Engineer: The target is a DUF4259 domain-containing protein from Paracoccaceae, possibly just one domain of it, and the binder is a nanobody.

Target sequence: MGTFGPGPLDNDTALDFLSEAERREDVLAALEGLKPHLGQSVPADLSERALAAAELVAFAMGRGRTDTAARLDDRIRAMDLSDLVEAARESVSGVMMGGELLDLWGEGDPAEFNSAISDLIDRLNPEVPYTPEPEMDDAPKAVCCFCNSPIGTEKAFEIDVRFQSTSFSESSWPKTAHVGCLNARLDPRHFVQAWTIEDPD

Starting nanobody: QVQLQESGGGLVQAGGSLRLSCAASGTTSDRYVAGWYRQAPGKQREWVAGIVGDRFTQYADFVKGRFTISRDNAKNTVFLQMNSLKPEDTAVYYCNRRDFSSKDPSAPWGKGTQVTVSS

Backbone model:
Amino acid sequence: MGTFGPGPLDNDTALDFLSEAERREDVLAALEGLKPHLGQSVPADLSERALAAAELVAFAMGRGRTDTAARLDDRIRAMDLSDLVEAARESVSGVMMGGELLDLWGEGDPAEFNSAISDLIDRLNPEVPYTPEPEMDDAPKAVCCFCNSPIGTEKAFEIDVRFQSTSFSESSWPKTAHVGCLNARLDPRHFVQAWTIEDPD
Amino acid sequence: QVQLQESGGGLVQAGGSLRLSCAASGTTSDRYVAGWYRQAPGKQREWVAGIVGDRFTQYADFVKGRFTISRDNAKNTVFLQMNSLKPEDTAVYYCNRRDFSSKDPSAPWGKGTQVTVSS
């Protein structure tokens, strides 16, 4: 599964849906696509499409996540989804009732996924106060995986580590490391040079 | 750590009513999903109804209009009101519950309560 976070737009299925959706009716179809599967194992891709569609409805309410807003192109932003709020709430409720997606997250540590879905539920409810996420312009800061200190603006490596004996290999999210921290743990004969693309100037 | 106890089953004639209860202990959260399922002998467990929050309810087609799921957070209990019962509703009824505000994603299944509808 191409998943890079617990949020409604943090997976390849959601991005595919964003590229495919052309009209309001495509959003509604994604919201309702899981209904025939309720009480059975709802397929994960249908659940992911439903959550992505529900996030679009939240954006139309002015209650979307701003940290993923750049993924919405002008076509999507122009859709009138104002009459889909109840359908979105029902659809997210259907995802929460169970299925393959919840089973997959349940095999690991589902806390962030559960939090993301609870947040979406609240954003779809007009009676719940809307508070933009405190870190929308500062997504979780990159930290060095060796020293646990922030990377900041300095040069850093991205490390893709796979662990065949653990579910951590399912993380497509690279680790980050200070140049010095990585090299301090390598034999000097294997030091990695930090390459930069030189500015044209 | 969350424990579930179903009750309210019994023998009833067709057309009758029963009210099932699912009492939870070991949690005070009101941010949860709850559901009712049923299983007849020799058949797979099937979903009957679900509730998210205090008002988002959904029902299997075969029970729409006859069954109502609800909850009472002060009593930490979920209910299934079953009206116009038919012999094909005969089954063991189970509840489940998943709390979204904790790291533990689900309670174990309840032990179930038998519903028998005689013709």
């Amino acid at each position: 599964m191409g998943t890079f976070g617990p949020g409604p737009l943090d997976n390849d299925t959601a991005l595919d849906f964003l590229s495919e959706a052309e009209r309001r009716e495509d959003v509604l179809a994604a919201l309702e696509g899981l209904k025939p599967h309720l009480g059975q194992s709802v397929p994960a891709d249908l659940s992911e499409r439903a959550l992505a569609a529900a996030e679009l409805v939240a954006f139309a309410m002015g209650r979307g996540r701003t940290d993923t807003a750049a993924r919405l192109d002008d076509r999507i932003r122009a859709m009138d989804l104002s009459d889909l709020v109840e359908a979105a709430r029902e659809s997210v409720s259907g995802v929460m009732m169970g299925g393959e997606l919840l089973d997959l997250w349940g095999e690991g540590d589902p806390a962030e996924f559960n939090s993301a879905i609870s947040d979406l539920i609240d954003r779809l409810n007009p009676e719940v106060p809307y508070t933009p996420e405190p870190e929308m312009d500062d997504a979780p800061k990159a930290v060095c995986c060796f020293c646990n200190s922030p990377i900041g603006t300095e040069k850093a490596f991205e490390i893709d580590v796979r662990f065949q004996s653990t579910s951590f290999s399912e993380s497509s999210w690279p680790k980050t490391a200070h140049v010095g921290c990585l090299n301090a743990r390598l034999d000097p004969r294997h030091f990695v040079q930090a390459w930069t693309i030189e500015d044209p100037d | 750590q969350v424990q579930l106890q179903e009750s309210g089953g019994g023998l009833v004639q067709a057309g009758g009513s029963l009210r099932l209860s699912c009492a939870a202990s070991g949690t005070t959260s009101d941010r949860y999903v709850a559901g009712w399922y049923r299983q007849a002998p020799g058949k797979q467990r099937e979903w009957v109804a679900g509730i998210v929050g205090d008002r988002f309810t959904q029902y299997a087609d075969f029970v729409k209009g006859r069954f109502t799921i609800s909850r009472d957070n002060a009593k930490n209990t979920v209910f299934l009101q079953m009206n116009s019962l038919k012999p094909e509703d005969t089954a063991v009824y189970y509840c489940n519950r998943r709390d979204f505000s904790s790291k533990d994603p689900s309670a174990p299944w309840g032990k179930g309560t038998q519903v028998t509808v005689s013709s």

Where does it sit?

Analyst: On a mostly helical surface running from about E86 to N125 of the target, plus the loop around L38 and G39. Numbering is sequential along each chain, with no antibody scheme applied. Every structure and binding outcome here comes from computation, not experiment.

Engineer: The first step is G53→F in the binder's CDR2, where glycine has no steady contact. What happens?

Analyst: A large predicted gain, making this the incumbent, our best design so far. F53 packs against the target's M96, S118 and I121, so the ring probably covers hydrophobic surface that glycine leaves bare. Binder R55 also no longer sits near the like charge of target R89.

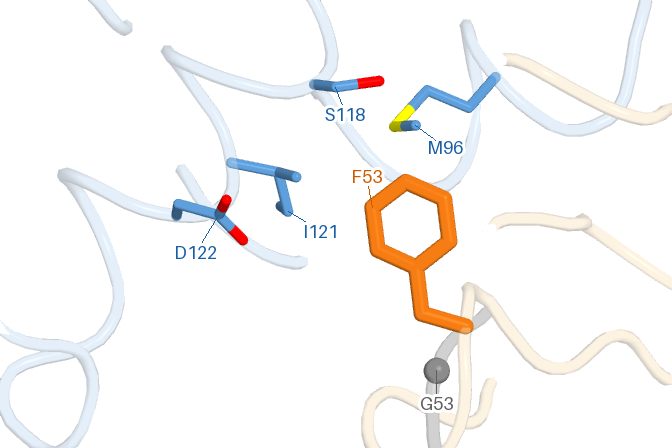
G53→F beside target M96, S118, I121 and D122, with the old side chain gray, the new one orange and target residues blue. The close-ups each come from a single predicted structure, whose polar contacts are dashed; the text follows the consensus of the predictions, so the two can differ.

Engineer: Next come R31→Q and F56→L together. In CDR1, R31 forms a salt bridge with target D122, while F56 in CDR2 lies against R89, I121 and N125.

Analyst: Predicted binding is much weaker, so neither is kept. Q31 finds no steady partner, and L56 retains only R89. Losing the charge pair and losing packing could both matter, but this step cannot separate them.

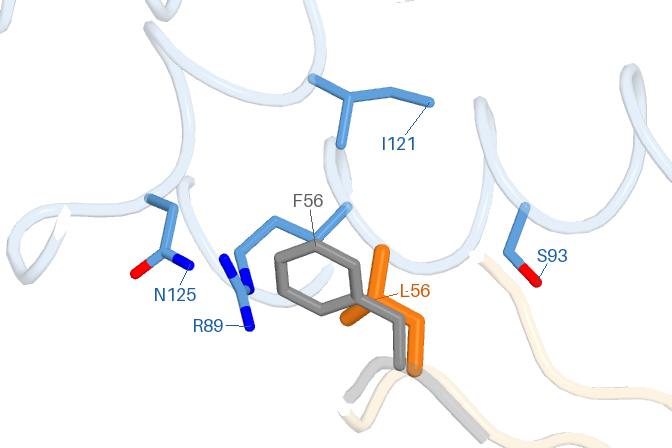
F56→L with target R89, S93, I121 and N125.

Engineer: What about F100→L in CDR3? The phenylalanine touches target M96, N114 and I117.

Analyst: That is computed to be unfavorable, and F100 stays. Leucine keeps M96 and N114 but misses I117, and binder F53 loses its contact with M96. The smaller side chain may support this patch less well in this design.

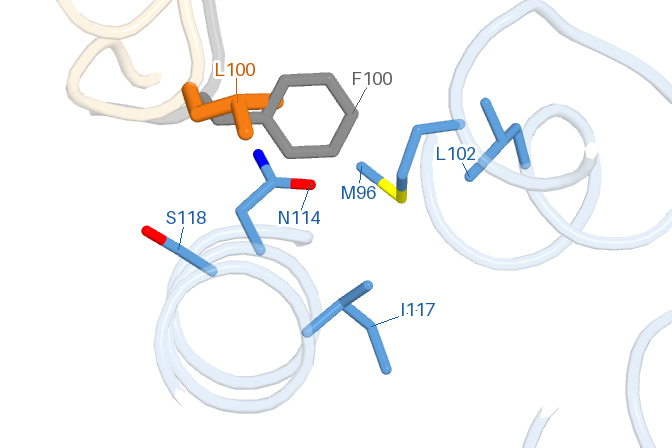
F100→L near target M96, N114 and I117.

Engineer: And F53→L, replacing the ring that rests on target M96, S118 and I121?

Analyst: The modelled interaction gets weaker, so the incumbent stands. L53 only grazes I121. Being hydrophobic is apparently insufficient here, and the spot seems to need the reach and breadth of a ring.

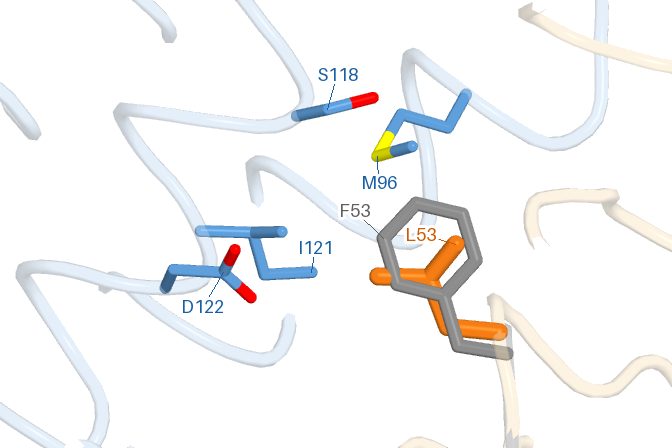
F53→L among target M96, S118, I121 and D122.

Engineer: Q58→L changes a CDR2 glutamine that hydrogen-bonds to the backbone of target E90 and packs against E90 and M97. How does it fare?

Analyst: It brings a predicted gain and becomes the incumbent, alongside F53. Leucine gives up the hydrogen bond and rests on E90 and S93. Even polar residues offer nonpolar carbon to pack against, and covering it may be worth more than a bond that competes with water.

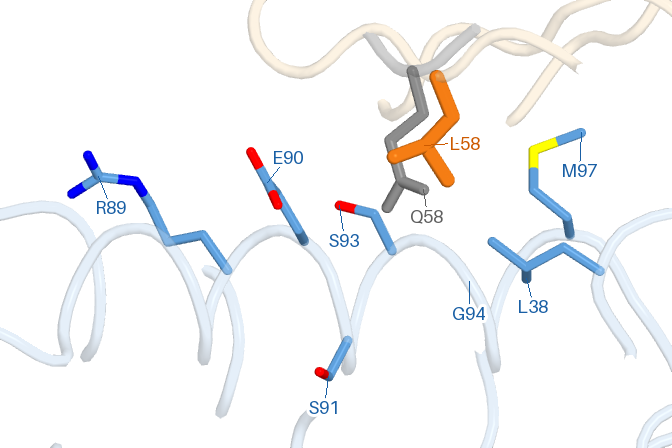
Q58→L beside target E90, S93 and M97.

Engineer: Now F100→L again, with L58 present. F100 still touches target M96, N114 and I117.

Analyst: This time it is predicted to be tolerated, without displacing the incumbent. Leucine again misses I117, but binder R31 gains a hydrogen bond to S118, and binder D54 gains a salt bridge with R89 and a hydrogen bond to N125. These may compensate, suggesting that the cost of leucine depends on its surroundings.

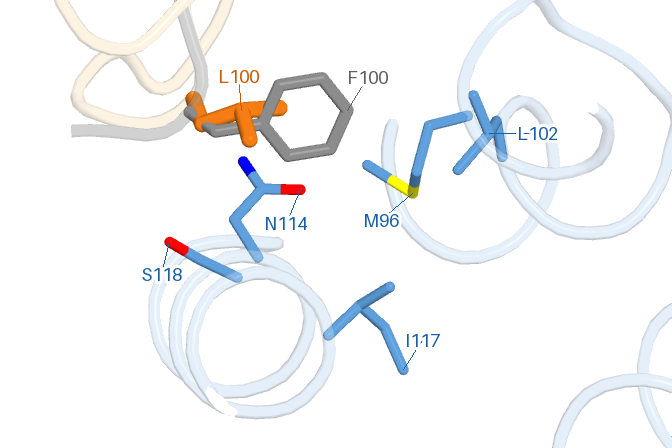
F100→L in the L58 design, near target M96, N114 and I117.

Engineer: What does F56→S do to a position that packs against target R89, I121 and N125?

Analyst: Predicted binding is about the same, and F56 is retained. Serine hydrogen-bonds to R89, and binder D54 forms a salt bridge with that arginine. Polar contacts seem able to stand in for the ring in this pose.

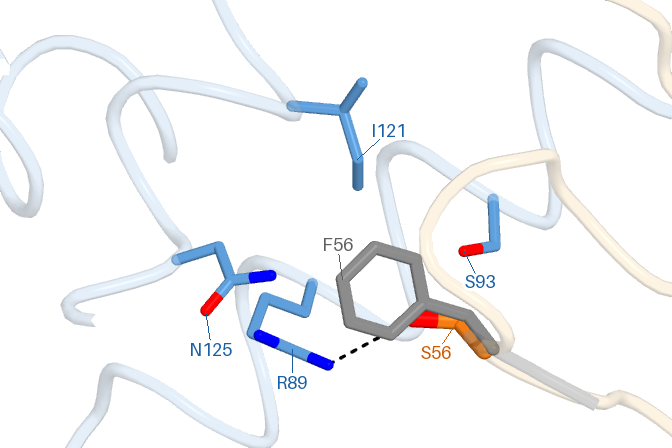
F56→S with target R89, I121 and N125.

Engineer: S102→T alters a CDR3 serine that just brushes target N114. Any effect?

Analyst: It is computed to be neutral and is not carried forward. Threonine has no steady contact, so its extra methyl group probably finds nothing to cover.

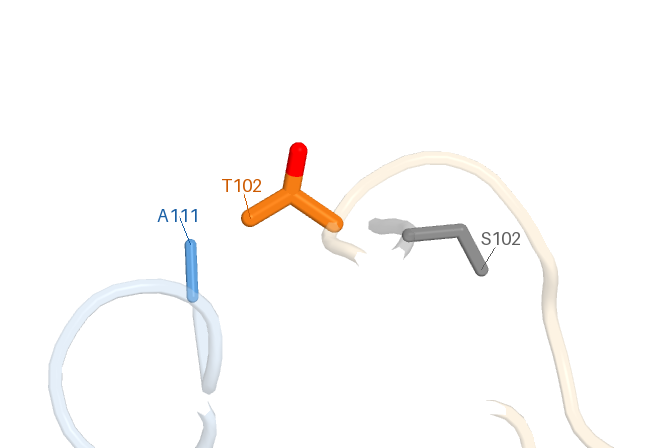
S102→T near target A111.

Engineer: Then F100→R, at the ring lying on target M96, N114 and I117?

Analyst: A large predicted loss, and the incumbent is unchanged. No reliable pose emerges, so new contacts cannot be described. Plausibly, a charge is poorly accommodated beside methionine and isoleucine, whereas leucine at least preserves the nonpolar character.

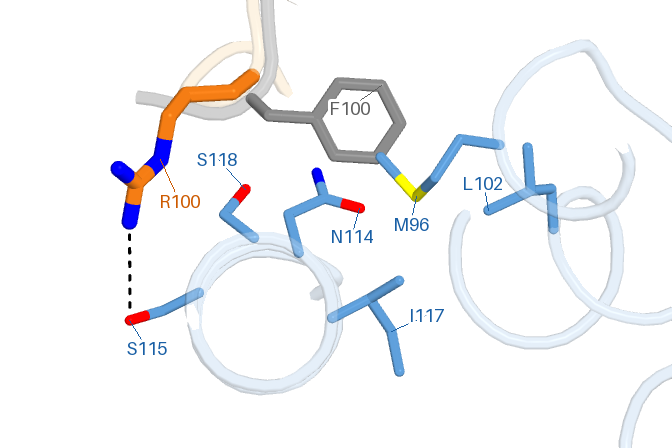
F100→R with target M96, L102, N114 and I117.

Engineer: L58→G removes the side chain resting on target E90 and S93. What follows?

Analyst: Predicted binding is weaker, so L58 stays. Glycine hardly reaches E90, and contacts elsewhere rearrange, with binder F100 leaving I117. Taken with the glutamine comparison, this suggests that position 58 benefits from nonpolar bulk.

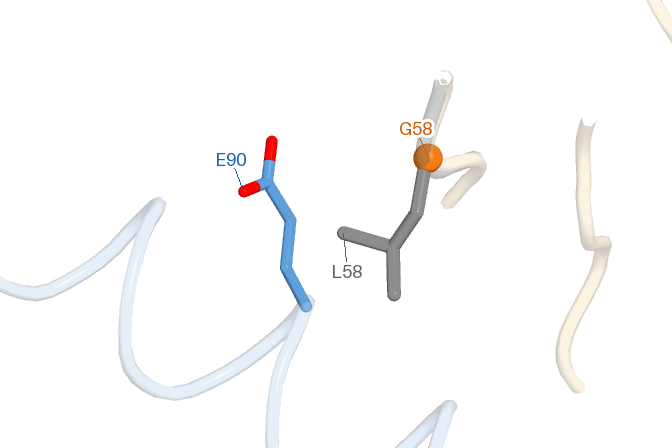
L58→G near target E90, with the old binder laid onto the new pose.

Engineer: How about I51→V in CDR2, where isoleucine makes only glancing contact with target M97?

Analyst: The modelled interaction is essentially unchanged, and I51 remains. Valine touches M97 just as lightly, so the missing carbon probably does little at the interface.

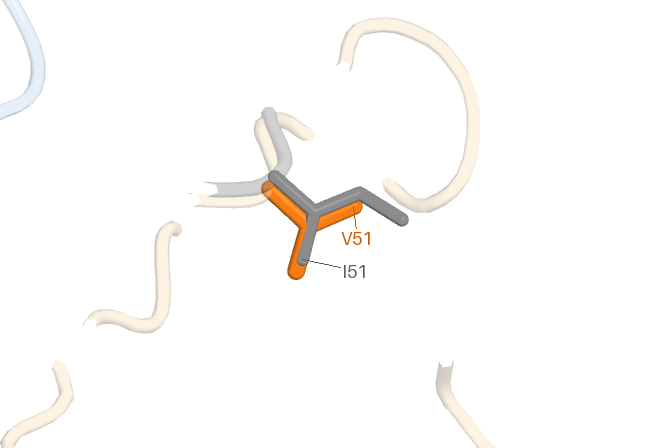
I51→V, with no target residue close enough to draw.

Engineer: This step combines F53→Y and R55→G. F53 packs against target M96, S118 and I121, and R55 now has a salt bridge with E127.

Analyst: The pair is predicted to be advantageous, and both mutations enter the incumbent. Y53 stays against I121 and hydrogen-bonds to D122 and to S118, including its backbone, while G55 has no steady contact. The pose shifts, with binder R31 bonding to S118 and framework Y37 and Q44 meeting target G39 and Q40. A ring with a hydroxyl plausibly suits this partly polar patch, but glycine may also let the loop settle differently, so neither mutation gets sole credit.

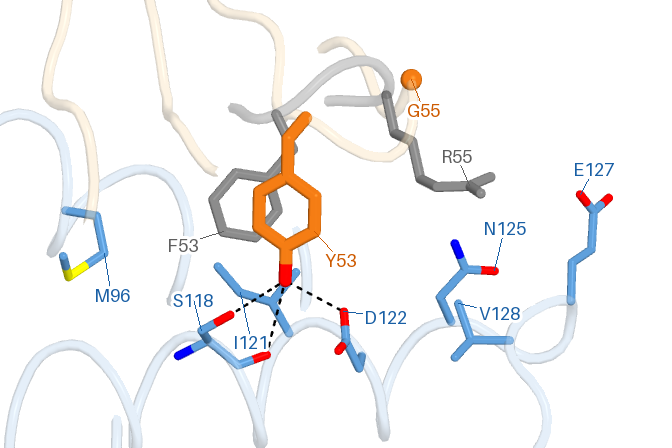
F53→Y and R55→G with target S118, I121, D122 and E127.

Engineer: In that pose, F56 lies across target E86, R89 and E90. What comes of F56→H?

Analyst: It is predicted to be damaging and is dropped. Histidine keeps only E90, and the new contacts of binder R31, Y37 and Q44 disappear. The smaller, more polar ring may cover this stretch less well. Serine's earlier tolerance came in a different pose and with a bond to R89, so phenylalanine is not necessarily the only option.

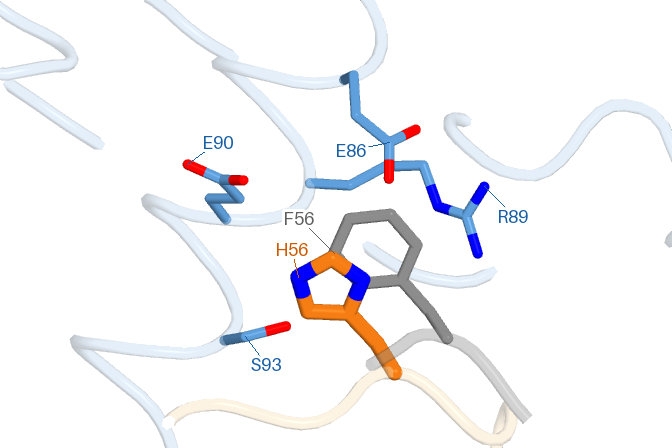
F56→H beside target E86, R89, E90 and S93.

Engineer: And R98→T in CDR3? The arginine hydrogen-bonds to the backbone of target M96 and packs against M96 and L102.

Analyst: There is no appreciable predicted change, so R98 is kept. Threonine only skims M96, M97 and L102, while binder F100 and S102 pick up contacts with N114. Those might offset the loss, though other contacts vanish too, and the balance is not well explained.

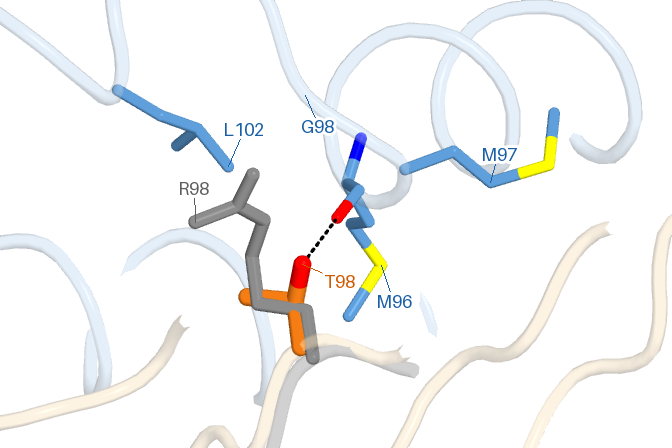
R98→T with target M96, M97, G98 and L102.

Engineer: D104→E lengthens a CDR3 side chain with no steady target contact. Does it matter?

Analyst: Predicted binding holds level, and the incumbent stands. Glutamate finds no partner either, as might be expected when the same charge remains away from the target.

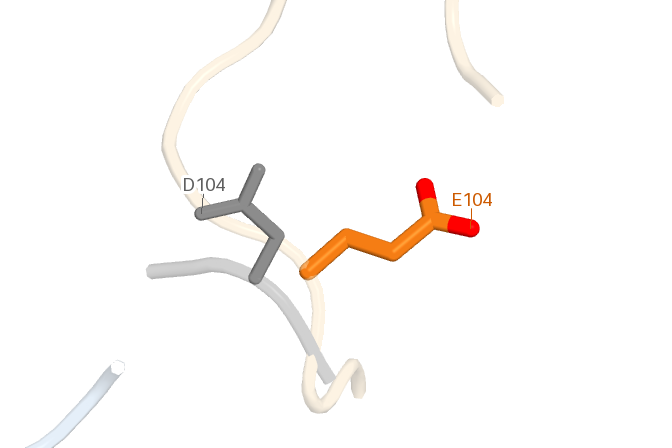
D104→E, with no target residue near enough to show.

Engineer: Which design is best overall?

Analyst: The one carrying G53→Y, R55→G and Q58→L. It shows a large predicted gain over the start, and its interface is modelled with confidence.

Final nanobody: QVQLQESGGGLVQAGGSLRLSCAASGTTSDRYVAGWYRQAPGKQREWVAGIVYDGFTLYADFVKGRFTISRDNAKNTVFLQMNSLKPEDTAVYYCNRRDFSSKDPSAPWGKGTQVTVSS

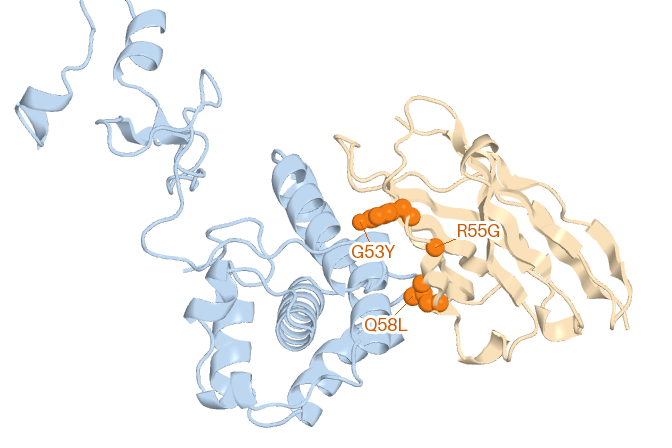
The final complex, with the target pale blue, the binder pale orange and side chains that differ from the start as orange spheres.

Engineer: So what does this target want from a binder?

Analyst: The predictions favor covering its hydrophobic surface around M96, M97 and I121, with polar partners along the edges. Binder position 53 does best with an aromatic ring against target I121, and tyrosine, tested only together with G55, adds bonds to S118 and D122. Position 58 favors leucine against target E90 and S93. Phenylalanine is the most dependable choice at 100, beside target M96, and at 56, along the helix bearing R89, although each can be replaced in some settings.

Around that core, binder R31 and D54 pair with target D122 and R89, but neither is tested alone. The mutations tried at binder positions 51, 98, 102 and 104 make little predicted difference. The predictions argue against glycine or leucine at 53, glycine at 58, histidine at 56 in the final pose, the combination of Q31 and L56, and arginine at 100.